# Nanobody side chains at the surface of nuclear transport factor 2

The target was nuclear transport factor 2 from Spirurina: MSKLAVEDETACTAAKKFTDLFYDAVDRKRNKMNFLYTDGAMLVWNGNALRGVEIIAKFYDSLPNSTHTLESLDCQYIDSSDQARPLVVLAVGKVVLGQMTHAFTQTLVLTLEDEKYKILSDRFRFVD

The starting nanobody, numbered sequentially along its chain: QVQLVESGGGLVQPGGSLRLSCAASRSISGALGMGWYRQAPGKERESVASHDILEDTKYADSVKGRFTISRDNAKNTVYLQMNSLKPEDTAVYYCTTLELRGGVESWGQGTQVTVSS

Folding the sequences together gives this model.
């Protein structure tokens, strides 16, 4: 196993845990969505653009009941000359939203804010 | 990788109390999760109490109502208050954290808790 492969697996382990917490919040703890986003974050949900943590949280609270199942995840820390390294997460899976099942993709870009990684950019799309 | 040092273990009689401390070498306010595991001789490690970035606290069924996890961010310290201790709580207790920047879980060296007459 190469050094790069080991580092990729390690980075994805923590990103997988974050993503599990993220979907747990969307599915069962929507009042806590604001903990995961930067103040000025942007969400594009099936083409609907929402700016700011308060607006994003209200949007999630308004969605029908959901159950997300994560099927695959990729992640990459973006090298930077700064101390903060953005983390990109690409999630693919299925969601039962209300009575409908959809395949989805979701891209999360996390940045370091006050020593905490939070979502700066979030793009979600049904792919079926 | 953050370093974690546990303290506060010892020998206590059934029904007694102990307070475990876990000092971190730097801020852990951004950890995805932090908490306490324990391992009794011949058994697998089990989660005892945890706190995540959503501010949810979880406890093992065997300790609910008796143990309380807390933190002091100014001191970079996590605590486990253990009340109404039972012989079955005898174990080595480990403090853990998981952070996005670190990639792997960090574990302390453990502190022994023995509950015996």
């Amino acid at each position: 196993m190469s050094k790069l492969a080991v580092e990729d697996e390690t980075a994805c382990t923590a990103a997988k845990k974050f993503t599990d917490l993220f979907y747990d919040a969307v599915d069962r703890k929507r009042n806590k969505m604001n903990f995961l986003y930067t103040d000025g974050a942007m969400l594009v949900w099936n083409g609907n653009a929402l700016r700011g943590v308060e607006i994003i949280a209200k949007f999630y609270d308004s969605l029908p009941n959901s159950t997300h199942t994560l099927e695959s995840l990729d992640c990459q820390y973006i090298d930077s000359s700064d101390q903060a390294r953005p983390l990109v997460v690409l999630a693919v899976g299925k969601v039962v939203l209300g009575q409908m099942t959809h395949a989805f993709t979701q891209t999360l870009v996390l940045t370091l804010e006050d020593e905490k990684y939070k979502i700066l950019s979030d793009r979600f799309r049904f792919v079926d | 990788q953050v370093q974690l040092v546990e303290s506060g273990g010892g020998l206590v009689q059934p029904g007694g109390s102990l307070r475990l401390s876990c000092a971190a070498s730097r801020s852990i306010s951004g950890a995805l999760g932090m908490g306490w595991y324990r391992q009794a001789p011949g058994k697998e490690r089990e989660s005892v109490a945890s706190h995540d970035i959503l501010e949810d606290t979880k406890y093992a069924d065997s300790v609910k109502g008796r143990f309380t996890i807390s933190r002091d961010n100014a001191k970079n310290t996590v605590y486990l208050q253990m009340n109404s201790l039972k012989p079955e709580d005898t174990a080595v207790y480990y403090c853990t954290t998981l952070e996005l920047r670190g990639g792997v879980e960090s574990w302390g060296q453990g502190t022994q808790v023995t509950v015996s007459s």

All structures and binding effects described here came from computed predictions, not from measurements.

## Step 1: positions 32 and 101

With histidine in place of Leu32 (CDR1) and asparagine in place of Arg101 (CDR3), the nanobody was predicted to bind far worse. Leu32 had rested against Ala14, Lys17 and Phe18 on a target helix, while Arg101 had only grazed the surface. The variant could not be placed reliably, perhaps because polar histidine suited that largely nonpolar patch poorly.

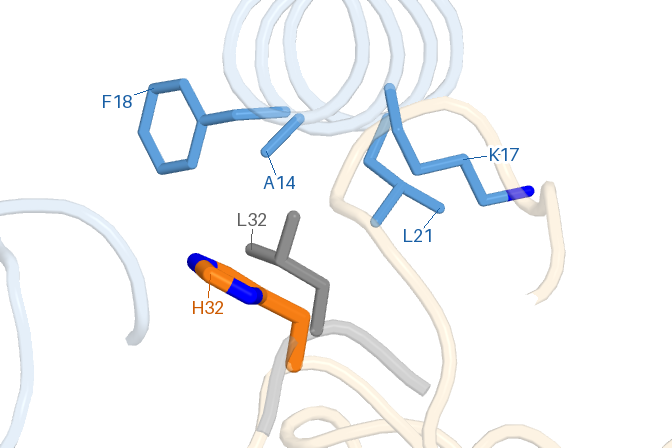
Histidine (orange) in place of Leu32 (gray), overlaid on the earlier pose near target Ala14, Lys17, Phe18 and Leu21 (blue). Here and below, any dashes link polar atoms that lie close in one sampled model; some don't hold up in repeat predictions, and the text doesn't count them.

## Step 2: positions 29, 53 and 99

Glutamine went in place of Ser29 (CDR1), tryptophan in place of Ile53 (CDR2) and phenylalanine in place of Glu99 (CDR3). The predicted effect was strongly negative, and no dependable binding arrangement emerged. Only Ile53 had been well engaged, against target Phe18, Leu21 and Leu36, where tryptophan may have been too bulky.

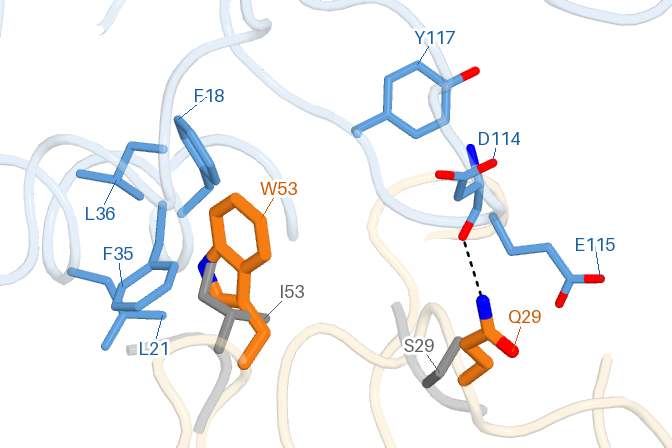
Tryptophan in place of Ile53 and glutamine in place of Ser29, with target Phe18, Leu21, Leu36 and Glu115.

## Step 3: positions 32, 54, 99 and 101

Proline in place of Leu32, serine in place of Leu54 (CDR2), aspartate in place of Glu99 and serine in place of Arg101 had a large negative predicted effect. Leu54 had covered target Leu21, Ala25, Lys32 and Leu36. Removing two interface leucines together plausibly cost too much hydrophobic contact, though the pose was too uncertain to tell.

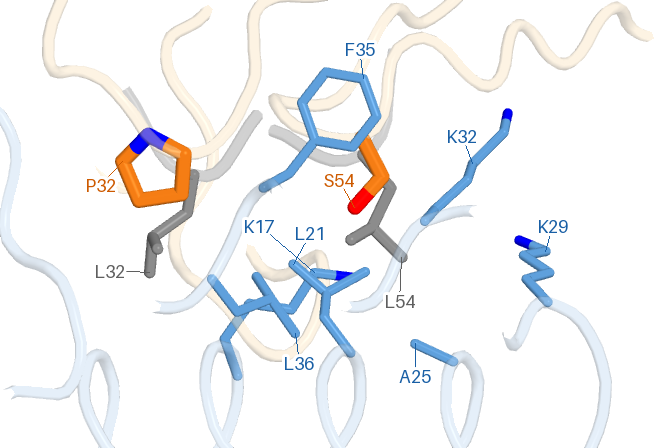
Serine in place of Leu54 and proline in place of Leu32, overlaid on the earlier pose near target Lys17, Leu21, Ala25 and Leu36.

## Step 4: positions 32 and 102

A variant with phenylalanine in place of Leu32 and tyrosine in place of Gly102 (CDR3) was predicted to bind better, and became the parent sequence. The phenylalanine stayed hydrophobic, keeping target Lys17 and Phe18 and trading Ala14 for Leu21. Tyr102 merely brushed target Thr10 and Tyr77. Elsewhere, binder Ser29 gained a hydrogen bond to target Glu115 and the CDR2 contacts shifted, so the gain had no single clear source.

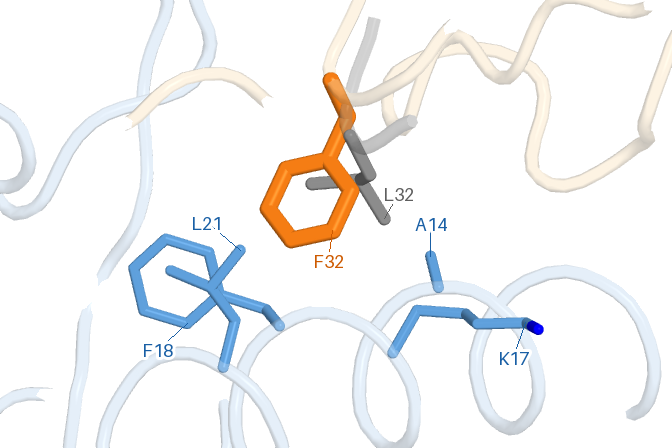
Phenylalanine in place of Leu32, with target Ala14, Lys17, Phe18 and Leu21.

## Step 5: positions 29, 32, 33 and 104

This step put leucine in place of Ser29, leucine in place of Phe32, threonine in place of Gly33 (CDR1) and asparagine in place of Val104 (CDR3). The predicted effect was positive, and all four entered the parent sequence.

Leu32 recovered its original contacts, and Thr33 leaned on target Lys17, where glycine had made no lasting contact. Lysine's long hydrocarbon stem can offer a packing surface to a small side chain. Leu29 gave up serine's hydrogen bond, Asn104 touched the target only lightly, and binder Glu55 gained a salt bridge to target Lys32. Any of these changes might have mattered.

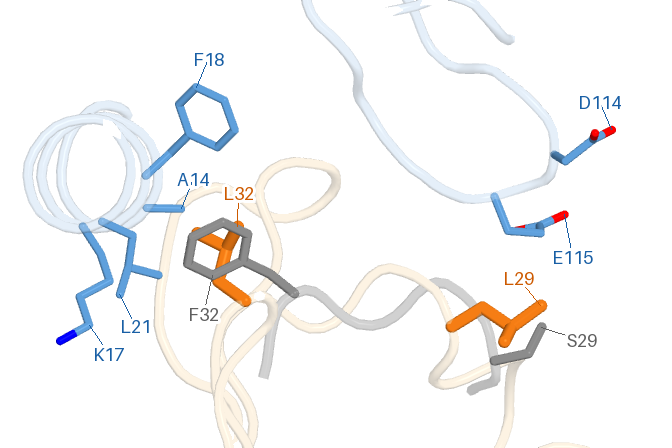
Leucine in place of both Phe32 and Ser29, with target Ala14, Lys17, Phe18, Leu21 and Glu115.

## Step 6: positions 53, 55 and 99

The predicted effect of tyrosine in place of Ile53, glycine in place of Glu55 (CDR2) and aspartate in place of Glu99 was about neutral, so the parent sequence stayed. Tyr53 left target Leu21 for Leu36 and Lys116, and hydrogen-bonded to the backbone of Tyr117. Gly55 lost the salt bridge to target Lys32, but binder Asp56 formed one, which may have compensated. Asp99 made no lasting contact.

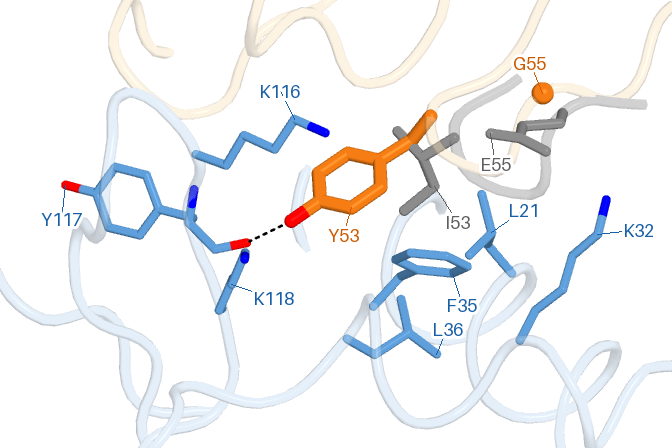
Tyrosine in place of Ile53 and glycine in place of Glu55, with target Leu21, Lys32, Leu36, Lys116 and Tyr117.

## Step 7: positions 52, 53, 99 and 104

Given phenylalanine in place of Asp52 (CDR2), threonine in place of Ile53, isoleucine in place of Glu99 and glutamate in place of Asn104, the nanobody was predicted to bind much worse. Asp52 and Ile53 had both lain against target Leu21. A bulky ring beside a smaller, more polar residue may have spoiled that fit, but there was no trustworthy pose to inspect.

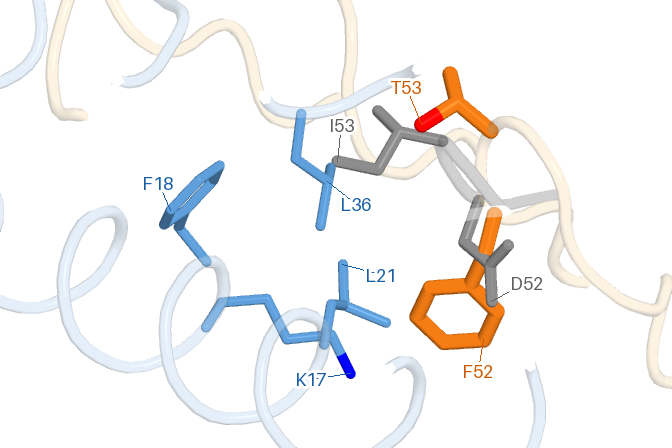
Phenylalanine in place of Asp52 and threonine in place of Ile53, overlaid on the earlier pose near target Phe18, Leu21 and Leu36.

## Step 8: positions 53 and 56

For glycine in place of Ile53 and alanine in place of Asp56 (CDR2), the predicted effect was sharply negative, leaving the binding arrangement unresolved. The pair removed the side chain against target Leu21 and the charge paired with target Lys29. Relieving the likely repulsion between binder Asp56 and target Asp24 was apparently not enough to offset this.

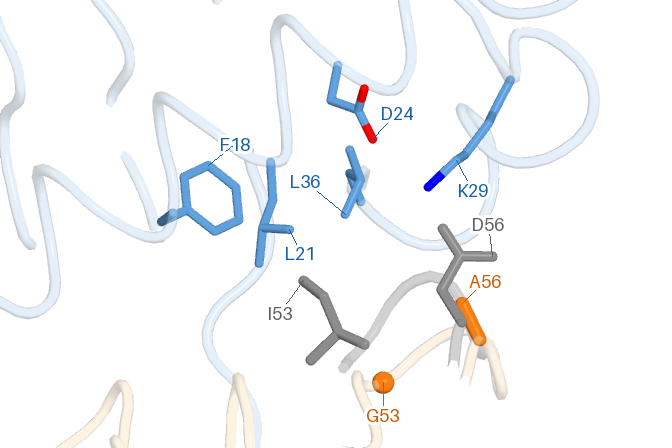
Glycine in place of Ile53 and alanine in place of Asp56, overlaid on the earlier pose near target Leu21, Asp24 and Lys29.

## Step 9: positions 30, 99 and 103

The variant with alanine in place of Gly30 (CDR1), glutamine in place of Glu99 and methionine in place of Gly103 (CDR3) was predicted to bind far worse. Ala30 reached target Glu115 and Met103 reached Tyr77, but glycine's backbone hydrogen bond to target Ala14 disappeared. Binder Leu32 also lost target Ala14, and Thr33 lost Lys17. The new contacts may have come at the cost of CDR1's seat on the helix.

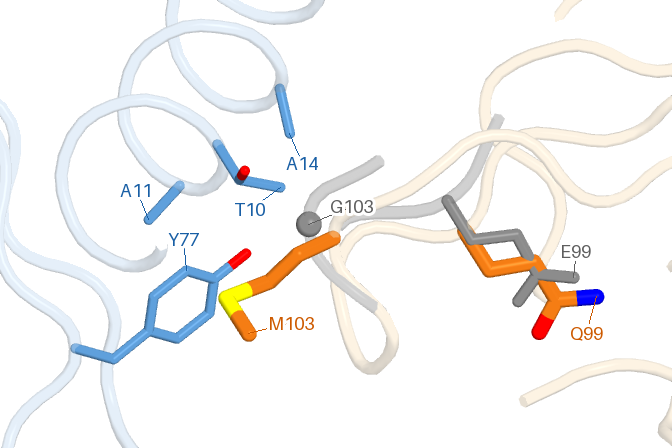
Methionine in place of Gly103 and glutamine in place of Glu99, with target Thr10, Ala11, Ala14 and Tyr77.

## Step 10: positions 55, 98, 99 and 101

Leucine went in place of Glu55, isoleucine in place of Leu98 (CDR3), aspartate in place of Glu99 and asparagine in place of Arg101, with a strongly negative predicted effect. Ile98 kept leucine's contacts with target Ala14 and Lys17, while Leu55 made no lasting contact. Asn101 hydrogen-bonded to the backbone of target Glu115 but, being uncharged, could not keep arginine's salt bridge to it. That loss probably contributed, along with binder Ile53 leaving target Leu21.

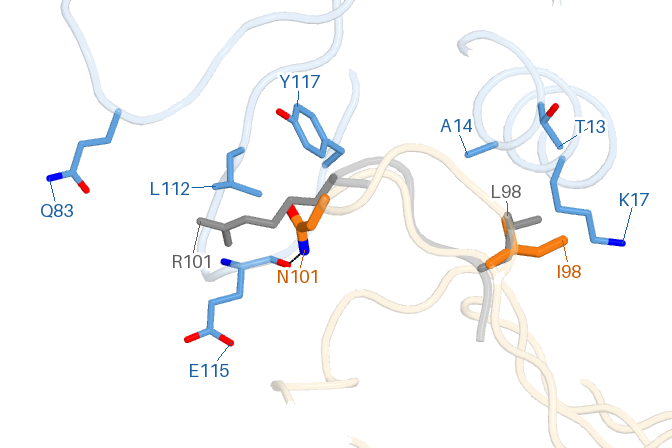
Asparagine in place of Arg101 and isoleucine in place of Leu98, with target Ala14, Lys17, Leu112 and Glu115.

## Step 11: positions 27, 54 and 100

With tryptophan in place of Ser27 (CDR1), valine in place of Leu54 and isoleucine in place of Leu100 (CDR3), the design was predicted to bind much worse and could not be positioned with confidence. Leu100 had nestled among target Ala14, Ala15, Phe18, Leu87 and Tyr117, with a backbone hydrogen bond to Tyr77. Valine and isoleucine branch closer to the backbone than leucine, so shape may have mattered as well as hydrophobicity.

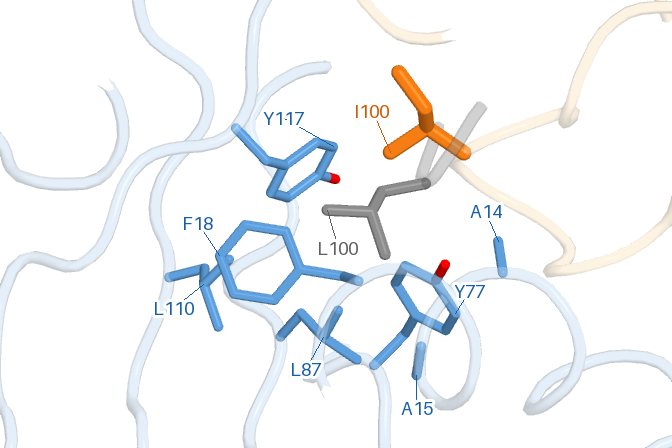
Isoleucine in place of Leu100, overlaid on the earlier pose near target Ala14, Ala15, Phe18, Tyr77, Leu87 and Tyr117.

## Step 12: positions 55 and 104

Aspartate in place of Glu55 and glycine in place of Asn104 left predicted binding essentially unchanged, and the parent sequence was kept. The shorter Asp55 only skimmed target Lys32, and binder Asp56 again took over the salt bridge. Gly104 remained peripheral. Binder Gly103 lost its backbone hydrogen bond to target Ala14, suggesting that this bond was dispensable.

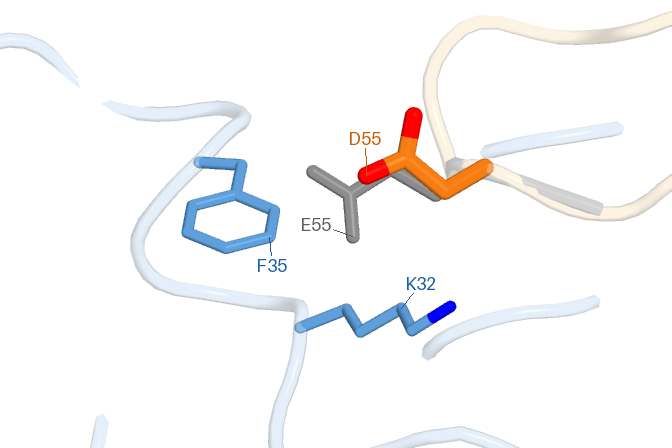
Aspartate in place of Glu55, with target Lys32 and Phe35.

## Step 13: positions 26, 27 and 54

The predicted effect was heavily negative for histidine in place of Arg26 (CDR1), alanine in place of Ser27 and threonine in place of Leu54. Arg26 and Ser27 had only skirted target Glu115, whereas Leu54 had spanned target Leu21, Ala25 and Lys29. The shorter, more polar threonine was thus the likeliest cause, though no credible pose was available to confirm it.

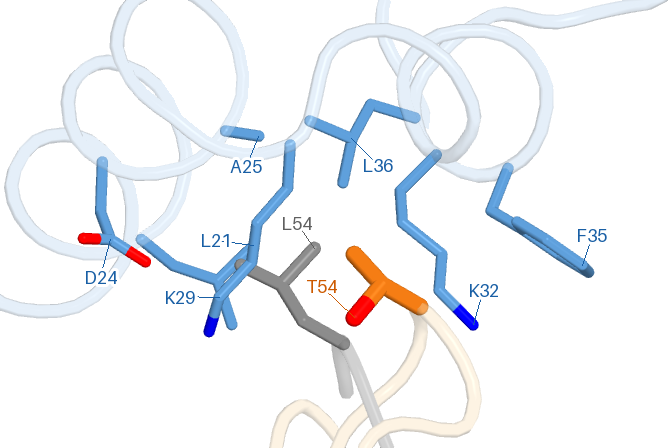
Threonine in place of Leu54, with target Leu21, Ala25, Lys29, Lys32 and Leu36.

## Step 14: positions 33, 55 and 101

Carrying isoleucine in place of Thr33, glycine in place of Glu55 and lysine in place of Arg101, the nanobody was predicted to bind worse. Ile33 still met target Lys17, and Gly55 lost its salt bridge. Lys101 kept the charge but not the pairing with target Glu115, hinting that arginine's reach and broad head mattered. Binder Ile53 and Leu54 also both came away from target Leu21.

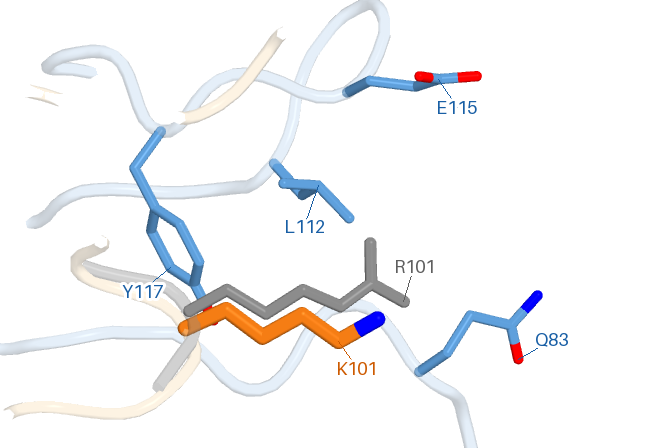
Lysine in place of Arg101, with target Leu112, Glu115 and Tyr117.

## Step 15: positions 33, 55 and 56

Isoleucine in place of Thr33, proline in place of Glu55 and isoleucine in place of Asp56 produced a large negative predicted effect and no reliable pose. Both acids that had paired with target Lys29 and Lys32 were gone, so neither could stand in for the other. Proline may also have distorted CDR2.

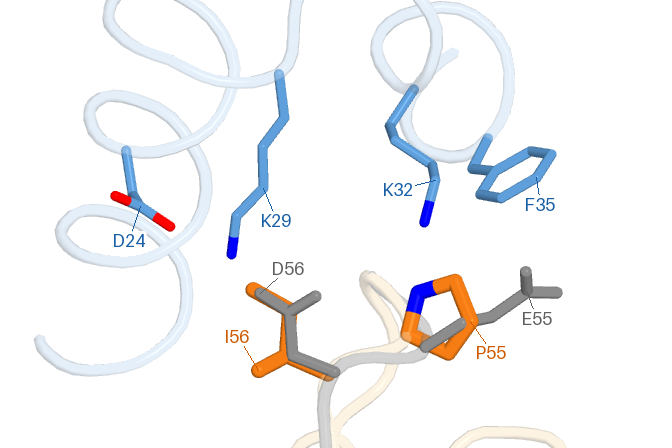
Isoleucine in place of Asp56 and proline in place of Glu55, overlaid on the earlier pose near target Asp24, Lys29, Lys32 and Phe35.

## Step 16: positions 27, 29 and 54

A design with lysine in place of Ser27, tyrosine in place of Leu29 and histidine in place of Leu54 was predicted to bind far worse. The two CDR1 positions had been marginal to the interface. Histidine's flat, polar ring was probably a poor match for target Leu21 and Ala25, although the variant's placement remained uncertain.

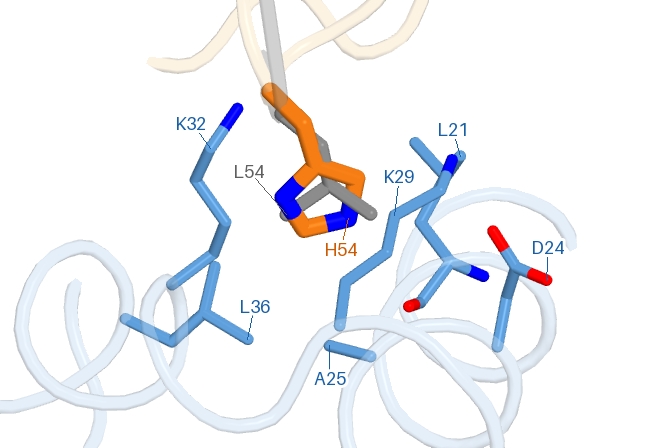
Histidine in place of Leu54, overlaid on the earlier pose near target Leu21, Ala25, Lys29 and Leu36.

## Step 17: positions 99, 102 and 103

With aspartate in place of Glu99, glycine in place of Tyr102 and proline in place of Gly103, the predicted effect was positive, and all three replacements were kept. Asp99 still only brushed the target, and Tyr102 had no lasting contact to lose. Pro103 traded the hydrogen bond with target Ala14 for packing against Ala11. Binder Arg101 settled against target Leu112 and Glu115, and Leu54 regained target Leu36. Proline's rigid ring beside a flexible glycine may have helped shape CDR3, but no replacement was tested alone.

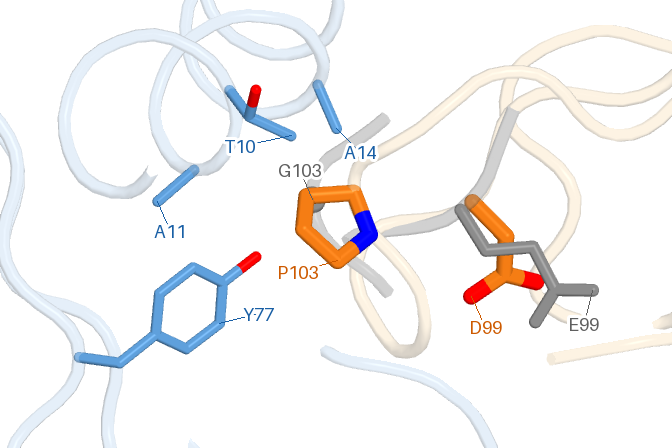
Proline in place of Gly103 and aspartate in place of Glu99, with target Thr10, Ala11, Ala14 and Tyr77.

## The resulting design

Step 17 gave the best design, predicted to bind far better than the start, with a confidently modelled interface. It differed from the start at Leu29, Thr33, Asp99, Pro103 and Asn104; both replacements from step 4 had been reversed.

Its sequence was: QVQLVESGGGLVQPGGSLRLSCAASRSILGALTMGWYRQAPGKERESVASHDILEDTKYADSVKGRFTISRDNAKNTVYLQMNSLKPEDTAVYYCTTLDLRGPNESWGQGTQVTVSS

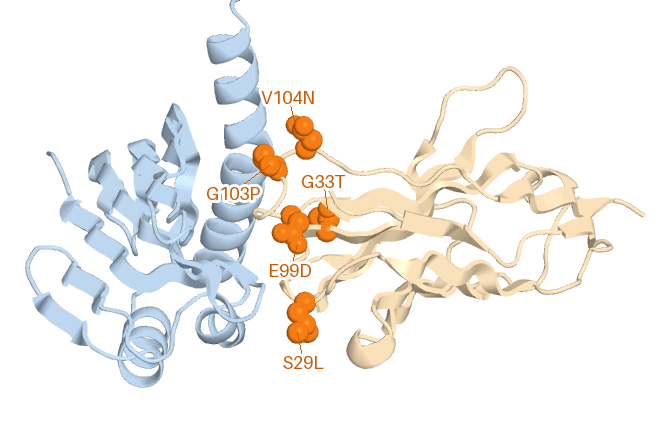
The whole final complex, with the target pale blue, the binder pale orange and side chains that differ from the start as orange spheres.

## What this target wants from a binder

The predictions favored a hydrophobic core on the target's helical face: binder Leu32 and Leu98 against target Ala14 and Lys17, Leu100 among target Phe18, Leu87 and Tyr117, and Leu54 across target Leu21, Ala25 and Leu36. Position 32 also accepted phenylalanine, and position 53 accepted isoleucine or tyrosine. The favored design added modest packing from Thr33 on target Lys17 and Pro103 on target Ala11.

Around that core, the predictions favored complementary charges, with binder Asp56 facing target Lys29 and Arg101 facing target Glu115. Binder positions 55 and 104 appeared more forgiving, and position 99 took either acid.

The predictions argued against shorter or polar residues at binder position 54, histidine or proline at 32, and losing Asp56 or Arg101. Because replacements always came in groups, these remained inferences, best supported where different substitutions at one position repeatedly accompanied worse predicted binding.